Scientist: How does a binder grip helices where greasy side chains lie among charged ones, without burying a charge unpartnered? That is the problem on this iron chaperone from Bacillota.

The target sequence: MYKNFEEYIFKIENEKIKEKLIKIFEWIEENYPMLDTRIAWNQPMFTHHGTFIIGFSFATSHISVAPEWNVIDIFREEIENSGYKTGKKIFRITLKDELPFGILKDILDFTIDDKKEILTFWKPQEKKEC

The starting nanobody: QVQLVETGGGLVQTGGSLRLSCKASGRTSNILSMGWFRQAPGKERDFVAKIGWISGRTTYADSVKGRFTISRDNASNMVYLLMNNLKPEDTAVYYCAASVSLFKDFTKPENIDYWGQGTQVTVSS

Predicted structure:
């Protein structure tokens, strides 16, 4: 398992992906200094008072952004209207994409507020009606 | 095994300008941030400016914002501090600093991995 974000970053072979990820992490550090960092499931994750806020991973030609389980559904229209592709629980930033700091701000602000009283790592899921 | 060497210090009148230079040599491949601190007599080392080595993102202490500009030349392993509109309170020894950490607070001297020897800047009335 990677020990920290720096170890994760230095293993990235694509310099453009590395640069984009560093810019995202620097932006988060500057604008959200209350967030803590952790490597979980061998991926870089940001937490707040022990609860998961947002995670990142990389592939050859894109970065995957993985917020809390409910967040992509909430922001899917905004993300897609801005030109980024979504999956079920992630969205992607490709090499050709600009960095989506506006979307990241909206997701981070929402998630920090939504989880301000949550003490578990994951947000509890709502159960279906019986 | 990173060496940082500052140049460009000196005596300047109030309102004047100086450009400090810092050359990094040795095993520089893991450097993620570089920047400048300053220390006036009897004071602790205070943060002045930071630049992300790969990203180019800059951060300044409030006391120098708008007057000082940090820049880099990665090809020559150089970091610069352009100091405009200098004031007597800018008088200090200026230190080049480098860090291999992304999330340690660069404004705290204890988080800096490498220091230069320092260069004196004196701003006269």
């Amino acid at each position: 398992m990677y020990k920290n974000f720096e170890e994760y970053i230095f293993k990235i072979e694509n310099e453009k992906i590395k640069e984009k990820l560093i810019k995202i992490f620097e932006w988060i550090e500057e604008n959200y200094p209350m967030l803590d960092t952790r490597i979980a499931w061998n991926q870089p994750m940001f937490t707040h008072h022990g609860t998961f806020i947002i995670g990142f991973s990389f592939a050859t030609s894109h970065i995957s952004v993985a917020p809390e389980w409910n967040v992509i559904d909430i922001f899917r229209e905004e993300i897609e209207n801005s030109g980024y592709k979504t999956g079920k629980k992630i969205f992607r930033i490709t090499l050709k994409d600009e960095l989506p700091f506006g979307i990241l701000k909206d997701i981070l602000d929402f998630t920090i507020d939504d989880k301000k009283e949550i003490l578990t790592f994951w947000k509890p899921q709502e159960k279906k009606e019986c | 095994q990173v060496q940082l060497v500052e140049t460009g210090g000196g005596l300047v009148q109030t309102g004047g300008s100086l450009r400090l230079s810092c050359k990094a040599s040795g095993r520089t491949s893991n450097i993620l941030s570089m920047g400048w601190f300053r220390q006036a007599p009897g004071k602790e080392r205070d943060f002045v400016a930071k630049i992300g080595w790969i990203s180019g993102r800059t951060t300044y202490a409030d006391s120098v914002k708008g007057r000082f500009t940090i820049s880099r030349d990665n090809a020559s392993n150089m970091v610069y501090l352009l100091m405009n509109n200098l004031k007597p309170e800018d008088t200090a020894v200026y230190y080049c600093a480098a860090s291999v950490s992304l999330f340690k607070d660069f404004t705290k001297p204890e988080n800096i991995d490498y220091w230069g020897q320092g260069t004196q800047v004196t701003v006269s009335s």

Colleague: Every structure here is predicted, and every binding outcome is computed from those structures, not measured. Numbering runs sequentially along each chain, without an antibody scheme.

Initially, the binder's CDR1 rests Leu32 on target Phe10. In CDR2, Ile54, Ser55 and Arg57 follow the target helix from Glu19 to Glu30. In CDR3, Leu102 and Phe103 meet an aromatic patch around target Phe25.

Scientist: Can you tell me whether leucine in place of the binder's Ile54, tryptophan in place of Leu102 and leucine in place of Phe103 damage the interface?

Colleague: Yes, predicted binding suffers badly, and no reliable pose emerges. In the parent, the best design so far, Leu102 lies against target Glu6, Phe25 and Glu26. Tryptophan may crowd that space, but its effect isn't isolated.

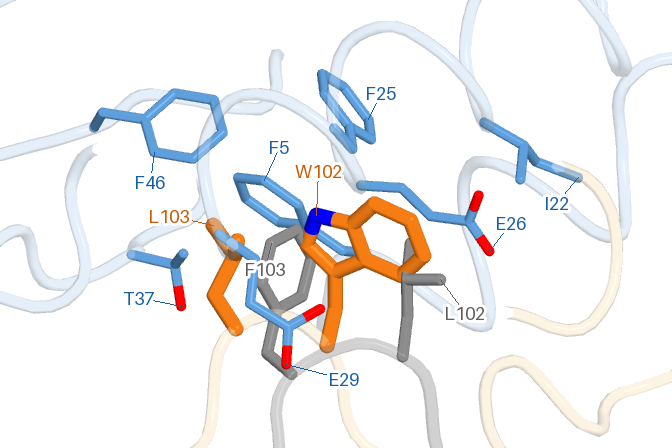
Tryptophan in place of Leu102 and leucine in place of Phe103, with old side chains gray, new ones orange, and target residues including Phe5 and Phe25 blue. Here and below, any dashes link polar atoms that lie close in one sampled model; the text counts only contacts that most of the models share.

Scientist: Should I expect proline in place of Gly52 and threonine in place of Ile54, both in CDR2, to boost binding?

Colleague: No, expect a steep decline, with no dependable placement. Ile54 covers target Glu19 and Ile22, while Gly52 only grazes Glu26. Threonine offers less hydrophobic surface and proline restricts the backbone, so either could be responsible.

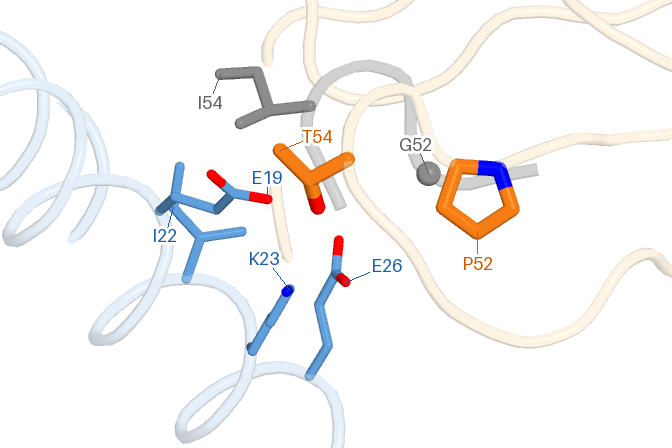
Threonine in place of Ile54 and proline in place of Gly52, with target Glu19, Ile22 and Glu26.

Scientist: Does histidine in place of both Gly52 and Phe103, with arginine in place of Leu102, strengthen the binder's hold?

Colleague: No, modelled binding gets much weaker, and the pose is uncertain. The parent's Leu102 and Phe103 both touch target Phe25, and more polar replacements probably suit that greasy neighbourhood poorly.

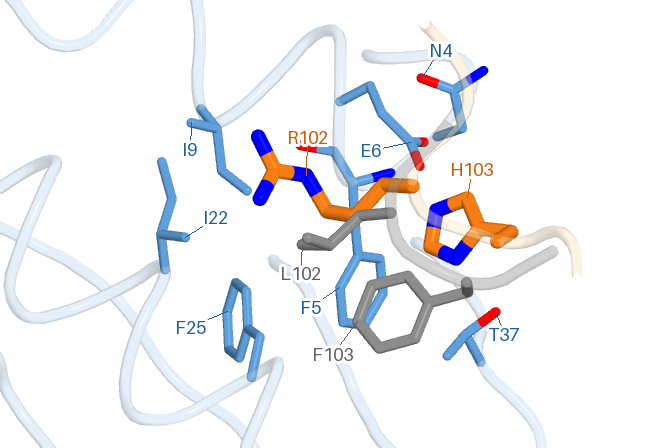
Arginine in place of Leu102 and histidine in place of Phe103, overlaid on the parent's pose near target Phe5, Ile9 and Phe25.

Scientist: What's the verdict on methionine in place of Leu32, aspartate in place of Ile54 and tyrosine in place of Arg57?

Colleague: Very unfavourable in the prediction, which settles on no clear arrangement. Tyrosine cannot keep Arg57's salt bridge to target Glu30, and aspartate would bring negative charge near target Glu19. Either may hurt, as might altering Leu32 against target Phe10.

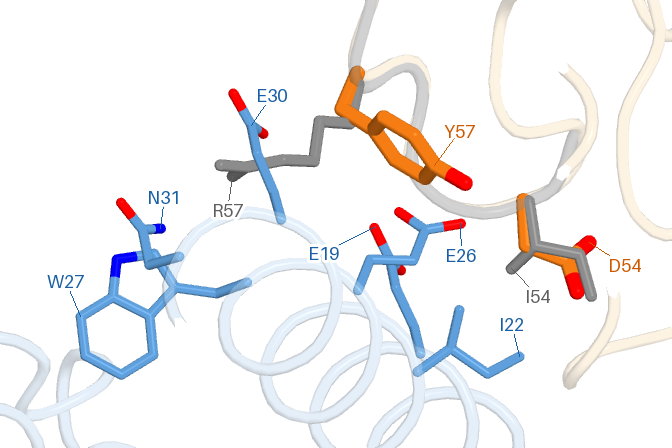
Tyrosine in place of Arg57 and aspartate in place of Ile54, overlaid on the parent's pose near target Glu19, Ile22 and Glu30.

Scientist: Tell me whether leucine in place of Ser55 is favourable or unfavourable.

Colleague: Unfavourable, as modelled. Serine touches target Lys23 and hydrogen-bonds to Glu26. Leucine contacts both but cannot form that bond. Although binder Ile54 now reaches Lys23, extra packing apparently fails to compensate the carboxylate for losing a partner.

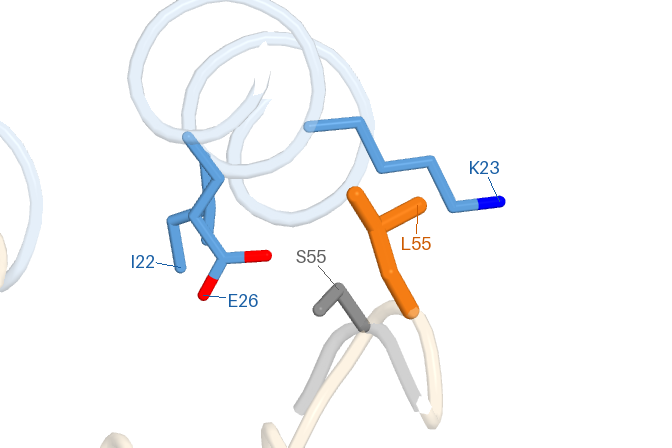
Leucine in place of Ser55, with target Ile22, Lys23 and Glu26.

Scientist: Would leucine in place of CDR1's Asn30, with threonine in place of Ser101 and proline in place of Leu102 in CDR3, damage the interface?

Colleague: Yes, binding is expected to suffer greatly, with no trustworthy pose. Asn30 and Ser101 hardly engage the target, but Leu102's backbone hydrogen-bonds to target Glu6. Proline lacks an amide hydrogen and constrains the loop, making it a plausible but unproven cause.

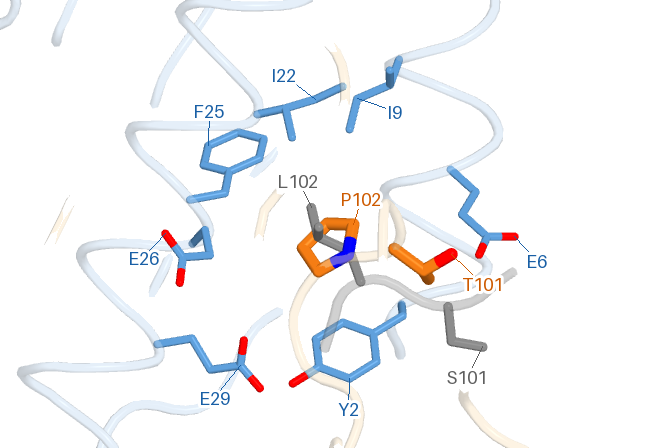
Proline in place of Leu102 and threonine in place of Ser101, with target Glu6, Ile9 and Phe25.

Scientist: Should I expect a boost from leucine in place of Phe103 alone?

Colleague: No, expect a decline. Phenylalanine nestles among target Phe5, Phe25, Glu29, Thr37 and Phe46, and leucine keeps all but Phe46. A broad, flat ring presumably fits this aromatic patch better than a smaller, branched chain.

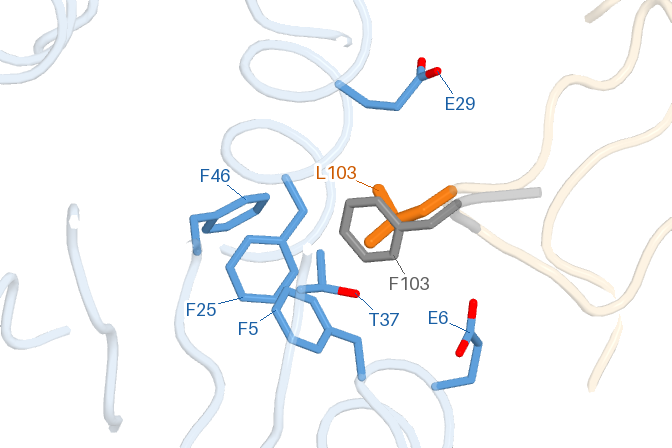
Leucine in place of Phe103, with target Phe5, Phe25, Thr37 and Phe46.

Scientist: Do alanine in place of Ser55 and valine in place of Leu102 strengthen the hold?

Colleague: No, predicted binding gets far weaker, and the binder's position is unresolved. Alanine removes the hydroxyl that bonds to target Glu26, while the shorter valine may struggle to reach target Phe25. This step doesn't separate them.

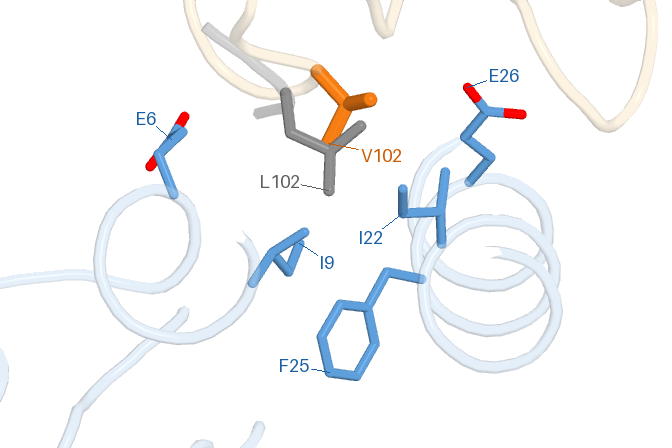
Valine in place of Leu102, with target Glu6, Phe25 and Glu26.

Scientist: What's the verdict on glycine in place of Arg57, threonine in place of Ser101 and leucine in place of Phe103?

Colleague: Unfavourable, with weaker computed binding. Glycine gives up the salt bridge to target Glu30, and threonine, like serine, merely brushes target Glu6. Leu103 here keeps target Phe46 but misses Thr37, again suggesting an incomplete fit. The starting design remains the parent.

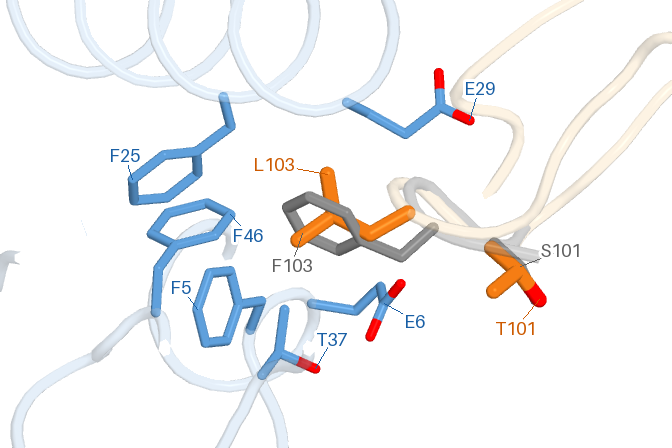
Leucine in place of Phe103 and threonine in place of Ser101, with target Phe5, Glu6, Thr37 and Phe46.

Scientist: Is arginine in place of Gly52 favourable or unfavourable?

Colleague: Favourable in the prediction, so it is carried forward. Where glycine offered almost nothing, arginine forms salt bridges with target Glu26 and Glu29, lies along Glu26 and hydrogen-bonds to its backbone. Binder Ser55 loses its bond to Glu26, probably affordable now that the carboxylate has another partner. The binder's Ile54 also gains target Lys23, and its Leu102 gains target Ile9.

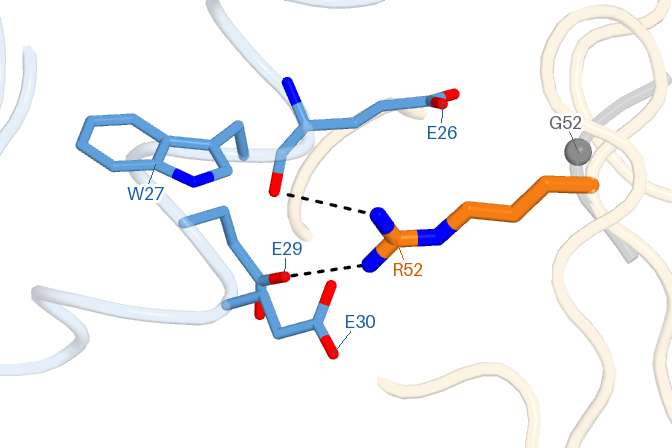
Arginine in place of Gly52, with target Glu26, Glu29 and Glu30.

Scientist: Can you tell me whether isoleucine in place of Ser101 damages this parent's interface?

Colleague: Yes, modelled binding suffers. Isoleucine still only skims target Glu6, and neighbouring binder Leu102 loses target Ile9. The added bulk may shift the loop without earning useful contact.

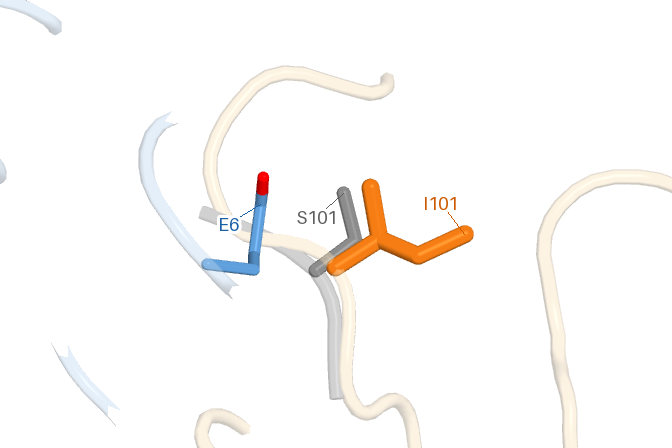
Isoleucine in place of Ser101, with target Glu6.

Scientist: Should I expect tyrosine in place of Ile54, with isoleucine in place of CDR3's Val100, to boost binding?

Colleague: Yes, a boost is predicted, and both substitutions join the parent. Tyrosine keeps target Glu19 and Ile22 but drops Lys23, while Ile100 stays on target Phe10. Elsewhere, binder Ser29 gains a backbone hydrogen bond to target Lys18, and binder Leu32 and Leu102 reach target Ile9 and Phe5, respectively. Leu102 lets go of target Glu26, and Phe103 of target Phe46. The larger side chains may reseat the binder, though neither can take sole credit.

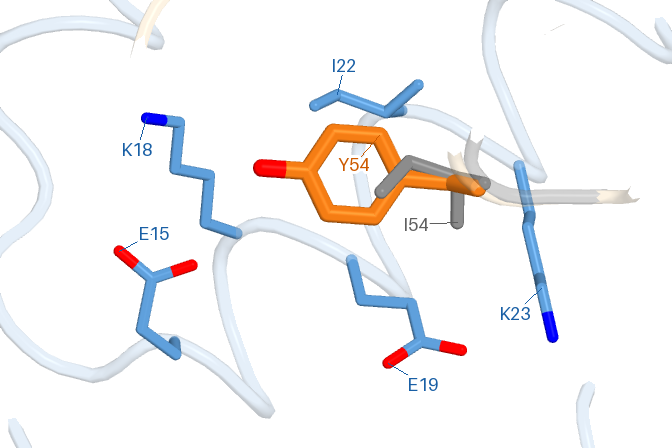
Tyrosine in place of Ile54, with target Lys18, Glu19, Ile22 and Lys23.

Scientist: Do glutamate in place of Asn30, lysine in place of Arg57 and arginine in place of Ile100 strengthen the hold?

Colleague: Yes, together they strengthen predicted binding and give a new parent. The contacts don't explain why: binder positions 30 and 100 still lean on target Phe10, and lysine preserves the salt bridge to target Glu30. Charged side chains can pack against a ring through their methylene groups.

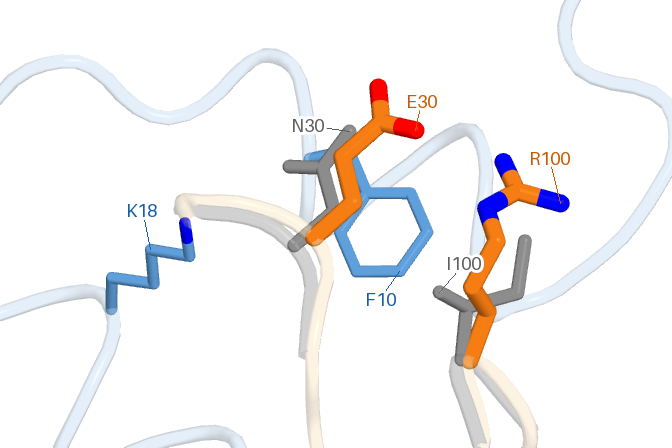
Arginine in place of Ile100 and glutamate in place of Asn30, with target Phe10 and Lys18.

Scientist: What's the verdict on glutamate in place of Arg52, phenylalanine in place of Tyr54 and asparagine in place of Phe103?

Colleague: Strongly unfavourable as computed, with no convincing pose, so the parent stays. Glutamate would face target Glu26 and Glu29, probably turning attraction into repulsion. Asparagine removes the ring beside target Phe5, and position 54 loses its hydroxyl. Their separate costs are unknown.

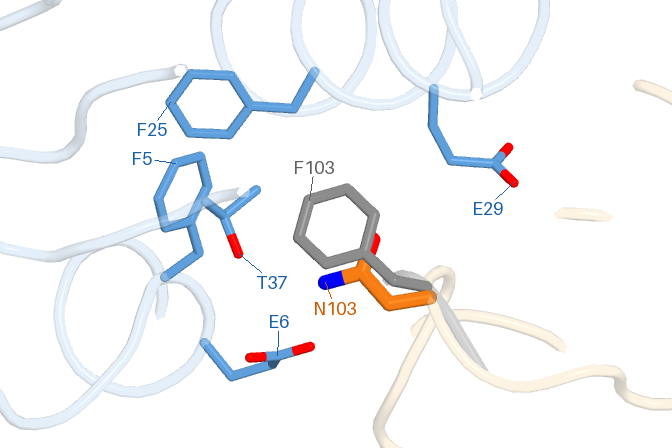
Asparagine in place of Phe103, overlaid on the parent's pose near target Phe5, Glu29 and Thr37.

Scientist: Tell me whether proline in place of the binder's Glu30 is favourable or unfavourable.

Colleague: Unfavourable in the prediction, so it is dropped. Proline still touches target Phe10, but binder Ser29 loses its bond to Lys18, Leu32 leaves Ile9, and Arg100 leaves Phe10. Binder Phe103 regains target Phe46, apparently too little to offset what may be a distorted CDR1.

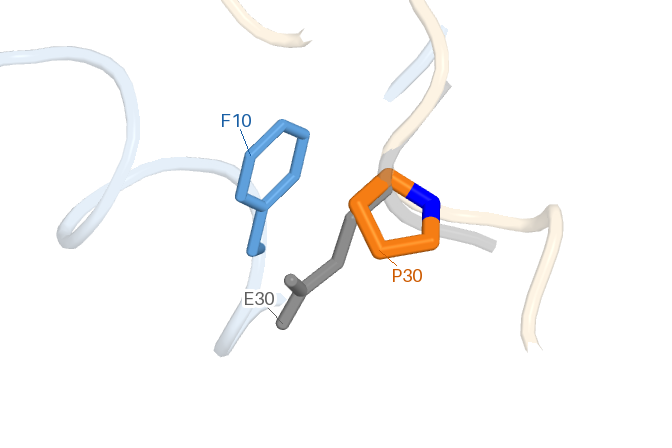
Proline in place of binder Glu30, with target Phe10.

Scientist: Which design comes out best overall?

Colleague: The one carrying Glu30, Arg52, Tyr54, Lys57 and Arg100. It is predicted to bind far better than the start, with a confidently modelled interface.

Its sequence: QVQLVETGGGLVQTGGSLRLSCKASGRTSEILSMGWFRQAPGKERDFVAKIRWYSGKTTYADSVKGRFTISRDNASNMVYLLMNNLKPEDTAVYYCAASRSLFKDFTKPENIDYWGQGTQVTVSS

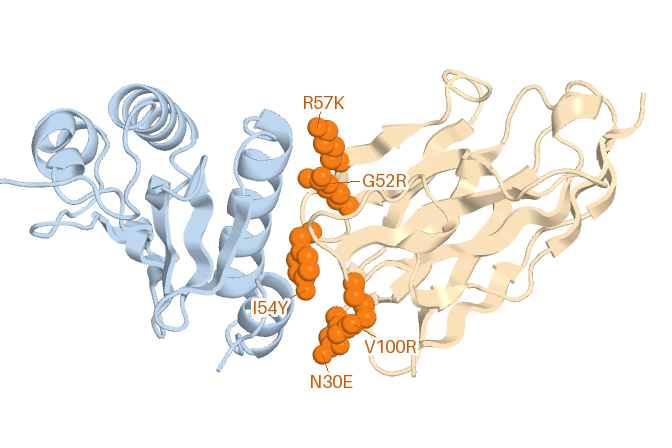
The final complex, with the target pale blue, the binder pale orange, and side chains that differ from the start as orange spheres.

Scientist: So what does this target want from a binder?

Colleague: The predictions favour a hydrophobic CDR3 anchor beside positive charge in CDR2. Keep Leu102 against target Phe5, Ile9 and Phe25, with its backbone bond to Glu6, and keep an aromatic ring at binder position 103. Arg52, the only substitution that helps in isolation, pairs with target Glu26 and Glu29, while lysine or arginine at 57 meets target Glu30. Serine suits position 55 better than leucine. Tyr54 over target Ile22, and binder Glu30 and Arg100 around target Phe10, have support only in combinations.

The predictions disfavour isoleucine at binder position 101, proline at 30 and leucine at 103. More tentatively, since these come with other substitutions, they argue against replacing Leu102, putting polar residues at 103, or pointing acidic side chains from 52 or 54 at the target's glutamates.